Designing a minibinder against a Streptomyces MarR family regulator

The target, a MarR family transcriptional regulator from Streptomyces, is represented by this sequence: MDLTSPPIRTDPLENTVTSRQTRLTEQERRAWQAYVDATTSLQEHLDQQMQHDARMRSVHYGLLIQLSEAPQQRLRMSELARNARISPSRLSHTITRLENRGWVRRETCATDRRGLLAVLTEEGQDVLTRATSVHSAALRQALFGCLSHDQQEALLAIMTTVANGLRR

The starting binder, a minibinder of 63 residues, has this sequence: SEDEEEAEAYREILRINRERLRELQENGGSEEQIDRMLALIFVSQAQFARFLAEAARRRAAAQ

The two are predicted to dock like this:
């Protein structure tokens, strides 16, 4: 007796994909939206705090960090451009601005006279230390300042679980 | 495609930086080095996210 059951409506895509559950549940959607909203807002806040308190754009901050981590705090201009995912001409322009502020200088490469190195100066090291302090202080206030200790422990546990699952 | 190659380049940079972070944590890197590396990874993730959003808009516009 089948007249009391509604017909199953199928199309080829729904049959294949629906058997594997393709839509978020309501709980999953709310959590996902909260995650997206929080991480987007945090990124915007940190960018704004770095501009306001350290007078440094994110791209400049990233370049200085790369130089500080490089051997002898210097990198080939070509390598720096590749790492930052910007064109060589845009990098050259950006490095000129950092030179004008005294944070970086160009040098010729001793082993390849056609190559240029970007070198972090002592003033650049000092400004990077200040910028890192600004970034950490902003992060402490914006993310951790509104969380209880238990919430911070839960955040660590949740994110570690997700990360471990993706590695498997 | 050019977008797929660029996305892989972003992933490779992130992979390298995450490995450096692990090395610092395991080999007694200073708190300052660790904080800087975390910040670099965070900035790089934001750059990658912007690239992906723009690539999606380019594909939509081409359709």
């Amino acid at each position: 007796m089948d007249l009391t059951s509604p017909p199953i409506r199928t199309d080829p895509l729904e049959n294949t994909v629906t058997s594997r559950q393709t839509r978020l549940t309501e709980q999953e959607r709310r959590a996902w939206q909260a995650y997206v909203d929080a991480t987007t807002s945090l990124q915007e806040h940190l960018d704004q705090q770095m501009q306001h308190d350290a007078r440094m754009r994110s791209v400049h901050y990233g370049l200085l960090i790369q130089l500080s981590e490089a051997p002898q705090q210097r990198l080939r201009m070509s390598e720096l451009a590749r790492n930052a995912r910007i064109s060589p001409s845009r990098l050259s322009h950006t490095i000129t601005r950092l030179e004008n502020r005294g944070w970086v200088r160009r040098e010729t490469c001793a082993t390849d006279r056609r190559g240029l190195l970007a070198v972090l100066t002592e003033e650049g090291q000092d400004v990077l230390t200040r910028a890192t302090s600004v970034h950490s202080a902003a992060l402490r206030q914006a993310l951790f300042g509104c969380l209880s200790h238990d919430q911070q422990e839960a955040l660590l546990a949740i994110m570690t679980t997700v990360a471990n699952g993706l590695r498997r | 495609s050019e977008d797929e190659e660029e996305a892989e380049a972003y992933r490779e940079i992130l992979r390298i930086n995450r490995e450096r972070l692990r090395e610092l944590q395991e080999n007694g890197g200073s708190e300052e080095q660790i904080d800087r590396m975390l910040a670099l990874i965070f900035v790089s993730q934001a750059q990658f996210a912007r690239f992906l959003a723009e690539a999606a808009r380019r594909r939509a516009a081409a359709q």

The site is mostly helical, with a loop bearing the target's Arg85. The binder's first helix lies against the target's Arg85, Asn83 and Glu69. Its second helix runs from the target's Thr129 and Thr132, across Ile65, Gly62 and Tyr61, to Ser58 and Gln43. All structures and effects on binding described here are predictions, not measurements, and may be mistaken. Each variant is compared with the parent sequence, meaning the best design so far.

The first variant has serine in place of Glu32, arginine in place of Gln33 and tryptophan in place of Gln47. In the parent, Glu32 hydrogen-bonds to the target's Thr129, while the glutamines graze its Glu69 and Ala84. Predicted binding is much weaker. Arg33 forms a salt bridge with the target's Glu69, and Trp47 meets its Asp47 and Ser58, but the binder shifts and its Glu6 and Tyr10 leave the target's Arg85. The new contacts apparently do not make up for those lost.

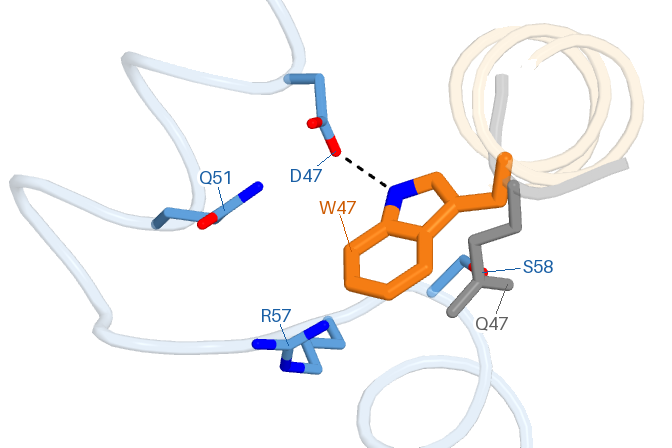
Tryptophan in place of Gln47 near the target's Asp47 and Ser58, with the old binder laid onto the new pose; old side chains are gray, new ones orange and target residues blue. Here and below, any dashes link polar atoms that lie close in one sampled model; some don't hold up in repeat predictions, and the text doesn't count them.

The next variant has serine in place of Arg36, which lies against the target's Ile65, Leu128 and Thr132 and hydrogen-bonds to Thr129. This mutation is predicted to destabilize the complex. Serine still touches Ile65 and hydrogen-bonds to Thr132, but Leu128 and Thr129 are lost and the binder moves. Arginine probably suits this spot because its long chain covers nonpolar surface while its tip reaches a hydroxyl group.

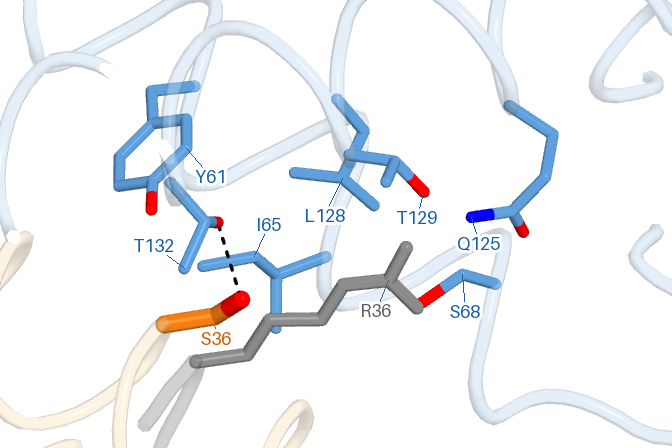
Serine in place of Arg36, with the target's Ile65, Leu128, Thr129 and Thr132.

Now tyrosine stands in place of Arg20, which forms a salt bridge with the target's Glu69, and glutamate in place of Leu40, which rests on its Gly62 and Ile65. Predicted binding is far weaker, and no reliable placement of the binder emerges. Losing a charge pair and putting a carboxylate on a nonpolar patch are both plausible causes.

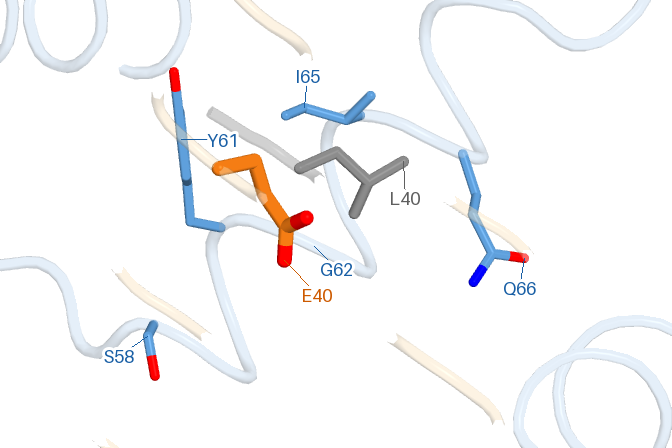
Glutamate in place of Leu40, with the target's Gly62, Ile65 and Gln66.

The binder's Met37 also lies against the target's Glu69. With tyrosine in place of Met37, predicted binding weakens greatly. The tyrosine hydrogen-bonds to Glu69 and touches the target's Ile65, but the binder is displaced, and its Glu6, Ala9 and Tyr10 part from the target's Arg85. A rigid ring may not fit where flexible methionine does.

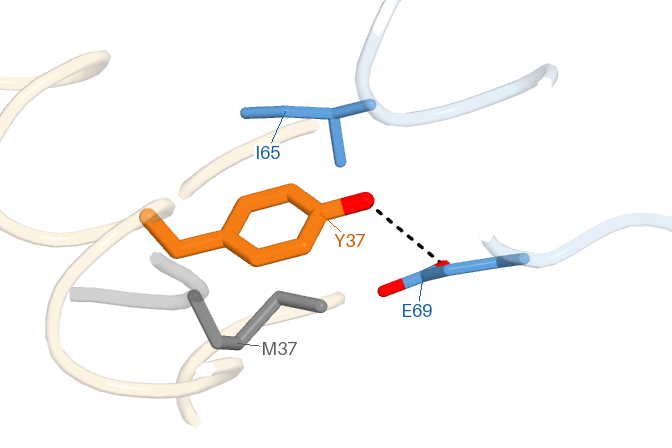
Tyrosine in place of Met37, with the target's Ile65 and Glu69.

Another variant combines phenylalanine in place of Glu32, histidine in place of Arg36 and glutamine in place of Ala39. The first two originals share the target's Thr129, and the alanine sits against its Tyr61 and His135. The combination is predicted to destabilize the complex severely. The binder's position becomes too uncertain to read contacts from, although the earlier serine result makes the loss of Arg36 one suspect.

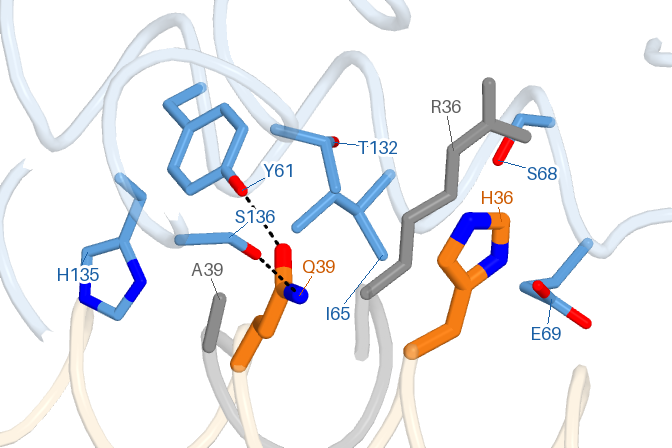
Histidine in place of Arg36 and glutamine in place of Ala39, with the target's Tyr61, Ile65, Thr132 and His135.

Next come lysine in place of Gln33, which skims the target's Glu69, and threonine in place of Ala39, beside its Tyr61 and His135. Predicted binding is much weaker. Lys33 lies against Glu69, and Thr39 adds a hydrogen bond to His135, yet the binder shifts and its Glu32 loses the bond to the target's Thr129. Threonine may crowd a space sized for alanine, though the lysine could also be responsible.

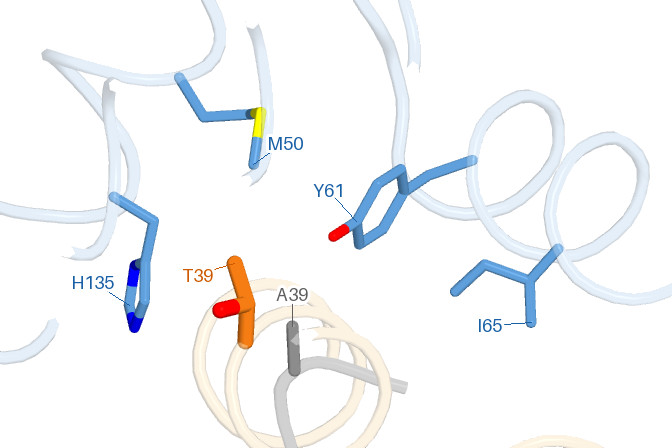
Threonine in place of Ala39, with the target's Tyr61, Ile65 and His135.

On the first helix, Glu6 forms a salt bridge with the target's Arg85, and Tyr10 lies against the same side chain. Leucine in place of Glu6, with glutamate in place of Tyr10, is predicted to destabilize the complex greatly. Neither new residue keeps a lasting contact, and the binder settles with its own Arg15 near Arg85, bringing two positive charges together. An acid at position 10 seems unable to replace the original pair.

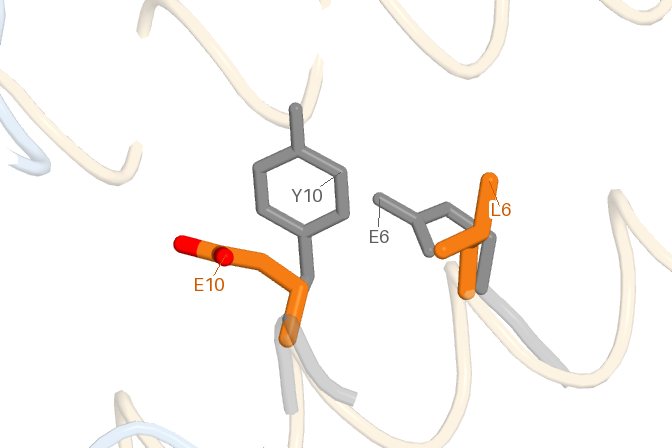
Leucine in place of Glu6 and glutamate in place of Tyr10, with the old binder laid onto the new pose and no target residue near enough to draw.

The following variant has proline in place of Tyr10 and aspartate in place of Glu32, residues that contact the target's Arg85 and Thr129, respectively. Predicted binding falls sharply. Both replacements lose touch with the target, and the binder shifts. Proline tends to disrupt a helix, and aspartate may be too short to reach the threonine.

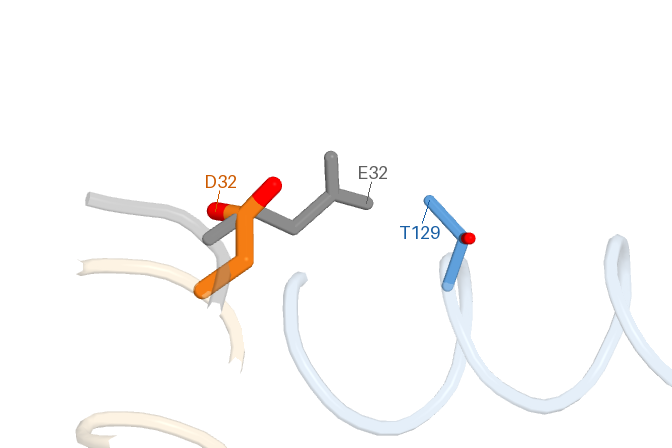
Aspartate in place of Glu32, with the target's Thr129.

Consider aspartate in place of Glu6, the salt-bridge partner of the target's Arg85, and methionine in place of Leu40, over its Gly62 and Ile65. Although both mutations are conservative, predicted binding is far weaker. Met40 keeps the leucine's partners, but Asp6 no longer holds Arg85, and the binder's Tyr10 comes away as the pose changes. The shorter acid is a likely cause, though methionine may also fit less well.

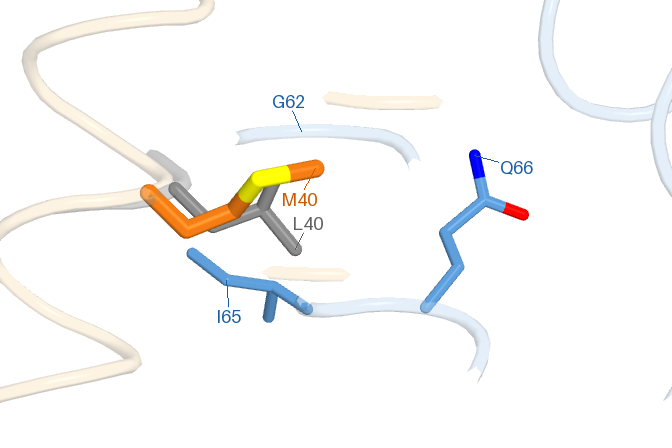
Methionine in place of Leu40, with the target's Gly62, Ile65 and Gln66.

Glutamate in place of Ala9, which touches the target's Arg85, is paired with tyrosine in place of Leu24, which has no lasting target contact. The pair is predicted to destabilize the complex. Glu9 lies against Arg85 without forming a salt bridge, and Tyr24 hydrogen-bonds to the target's Glu69. These contacts offer no clear explanation for the decline.

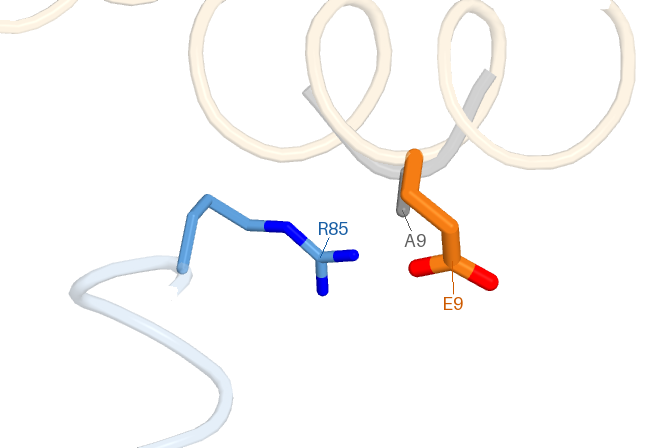
Glutamate in place of Ala9, with the target's Arg85.

The next variant has phenylalanine in place of Tyr10, against the target's Arg85, and valine in place of Ile13, against its Asn83. Predicted binding is stronger, and this becomes the parent sequence. Phe10 stays on Arg85, Val13 touches both Asn83 and Arg85, and the binder's Gln47 gains a hydrogen bond to the backbone of Arg85. The smaller valine may let the loop sit more snugly, though this variant alone cannot apportion the gain.

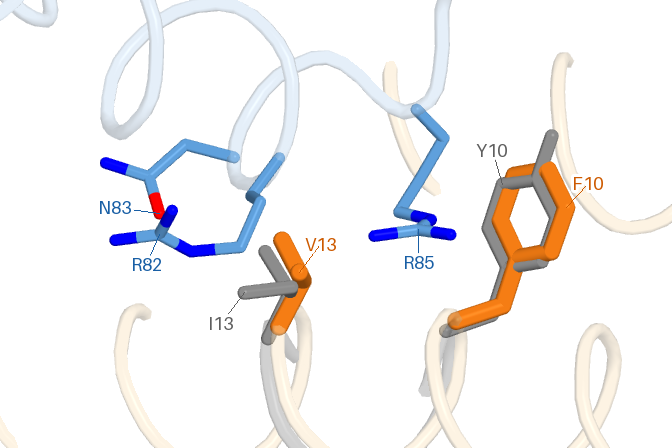
Phenylalanine in place of Tyr10 and valine in place of Ile13, with the target's Arg82, Asn83 and Arg85.

This parent receives proline in place of Glu2, phenylalanine in place of Asn17 and arginine in place of Gln47. Only the glutamine has a lasting contact, hydrogen-bonding to the backbone of the target's Ala84 and Arg85. Together the mutations are predicted to stabilize the complex, and all three are carried forward. Pro2 stays off the target, Phe17 adds packing against the target's Gln66 and Asn83, and Arg47 keeps the backbone bonds. The added aromatic surface and arginine's many hydrogen-bond donors could each help.

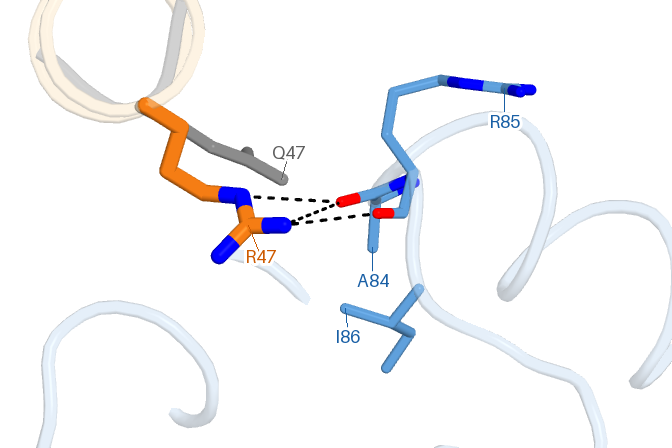
Arginine in place of Gln47, with the target's Ala84, Arg85 and Ile86.

Tyrosine in place of Phe10 restores the starting residue beside the target's Arg85. Predicted binding is essentially unchanged, and the parent keeps phenylalanine. Both rings lie against the arginine, so the hydroxyl seems unimportant. This hints that the earlier gain owed more to Val13, although the surrounding sequence now differs.

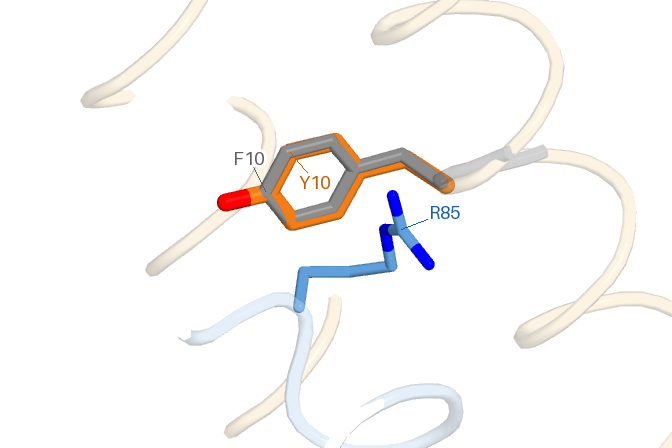
Tyrosine in place of Phe10, with the target's Arg85.

Another variant has proline in place of Ala9, asparagine in place of Phe10 and lysine in place of Arg47. The first two originals lie against the target's Arg85, and the third bonds to the loop backbone. Predicted binding is much weaker. Asn10 hydrogen-bonds to Arg85, but Pro9 only grazes it and the binder's Glu6 loses its salt bridge. Lys47 keeps only the bond to the target's Ala84. The grip on the loop probably suffers from both helices.

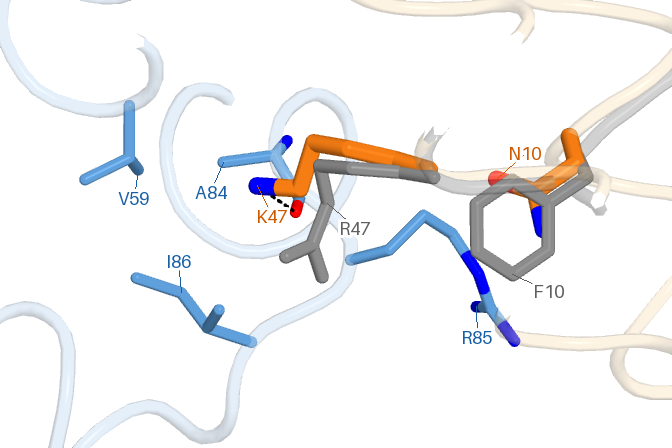
Asparagine in place of Phe10 and lysine in place of Arg47, with the target's Ala84, Arg85 and Ile86.

The binder's Phe42 rests on the target's Gln43 and Leu46. Threonine in place of Phe42 leaves predicted binding about the same, and the parent stands. The threonine only brushes Gln43, and the binder's Ala39 loses contact with the target's His135. The ring's packing apparently contributes little.

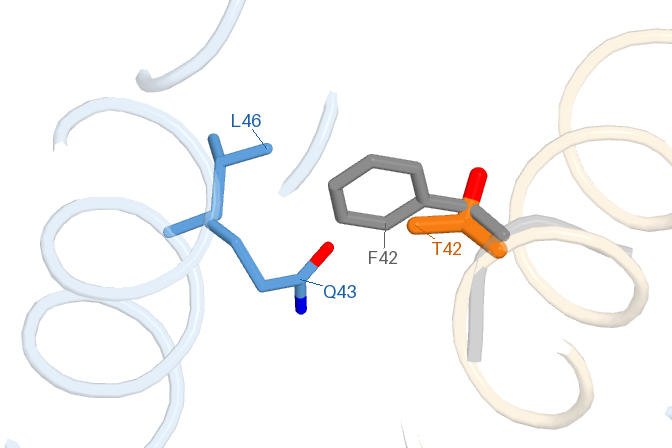
Threonine in place of Phe42, with the target's Gln43 and Leu46.

Isoleucine in place of Phe42 sets a branched hydrocarbon opposite the same two target residues. It has no appreciable predicted effect and is not kept. Ile42 makes no lasting target contact, which supports the view that this position is dispensable for the interface.

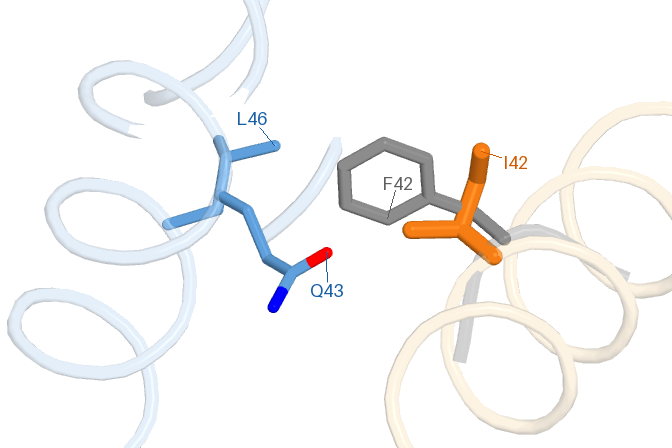
Isoleucine in place of Phe42, with the target's Gln43 and Leu46.

Aspartate in place of Phe10 exchanges the ring on the target's Arg85 for an opposite charge. The mutation is predicted to destabilize the complex greatly, even though Asp10 forms a salt bridge with Arg85. An aromatic face can pack along an arginine and attract its positive charge, which probably counts for more than an exposed ion pair. The variants containing glutamate, proline or asparagine here agree with this reading.

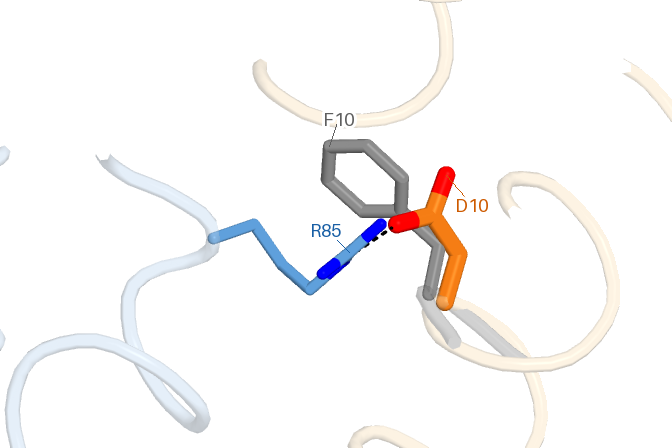
Aspartate in place of Phe10, with the target's Arg85.

Next, phenylalanine stands in place of Gln33, which grazes the target's Glu69, and glutamine in place of Arg36, which now hydrogen-bonds to both its Thr129 and Thr132. Predicted binding is weaker. Phe33 only skims the target's Ser68. Gln36 keeps the packing on the target's Ile65, Leu128 and Thr132 but bonds to Thr132 alone. Arginine's length or charge may be missed, though the phenylalanine's effect cannot be separated.

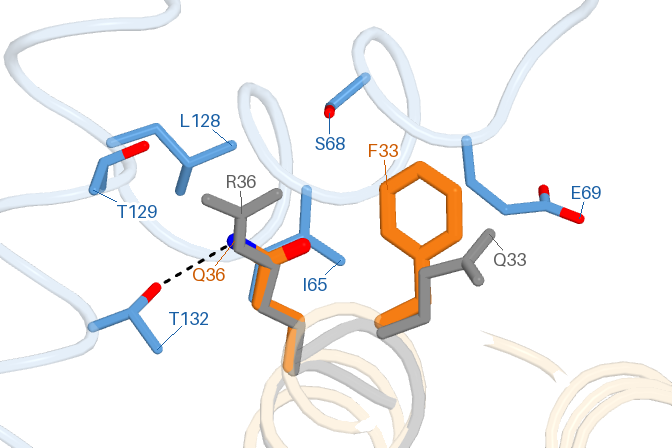
Glutamine in place of Arg36 and phenylalanine in place of Gln33, with the target's Ile65, Ser68, Glu69, Leu128, Thr129 and Thr132.

The binder's Val43 lies against the target's Ser58. Isoleucine in place of Val43 is predicted to stabilize the complex, and it enters the parent sequence. Ile43 has the same partner, so its extra carbon may simply fill the space better. The gain comes despite the binder's Arg36 losing its bond to the target's Thr129, suggesting that this particular bond is not essential.

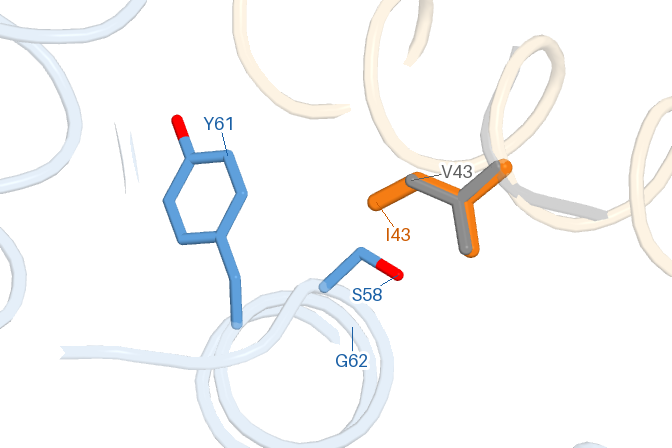
Isoleucine in place of Val43, with the target's Ser58, Tyr61 and Gly62.

This last variant is the best design overall, with a confidently modelled interface and much stronger predicted binding than the start. It carries Pro2, Phe10, Val13, Phe17, Ile43 and Arg47: SPDEEEAEAFREVLRIFRERLRELQENGGSEEQIDRMLALIFISQARFARFLAEAARRRAAAQ

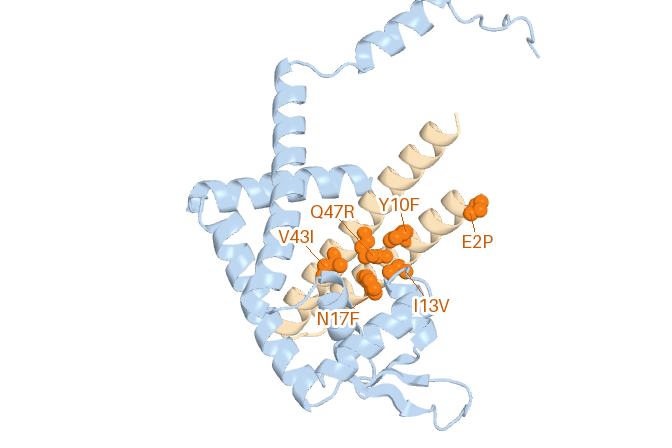
The final complex, with the target pale blue, the binder pale orange and side chains that differ from the start as orange spheres.

Against this target, the predictions favor a binder that holds the Arg85 loop from both helices. The clearest preference is an aromatic ring at binder position 10, accompanied by glutamate at 6 and alanine at 9. Valine at 13 and phenylalanine at 17 cover the target's Asn83 and Gln66, and arginine at 47 bonds to the loop backbone, although each arrived with other mutations.

Along the target's helices, the predictions favor arginine at binder position 36 across Ile65, Leu128 and Thr132, methionine at 37 beside Glu69, and isoleucine at 43 against Ser58. The binder's Arg20, Ala39 and Leu40 seem worth keeping on less direct evidence, while position 42 tolerates smaller residues. The changes to avoid are a small polar or acidic residue at 10, a short side chain at 36, tyrosine at 37 and probably proline within the first helix. A new hydrogen bond or salt bridge is not enough to improve predicted binding when it costs existing packing or moves the binder.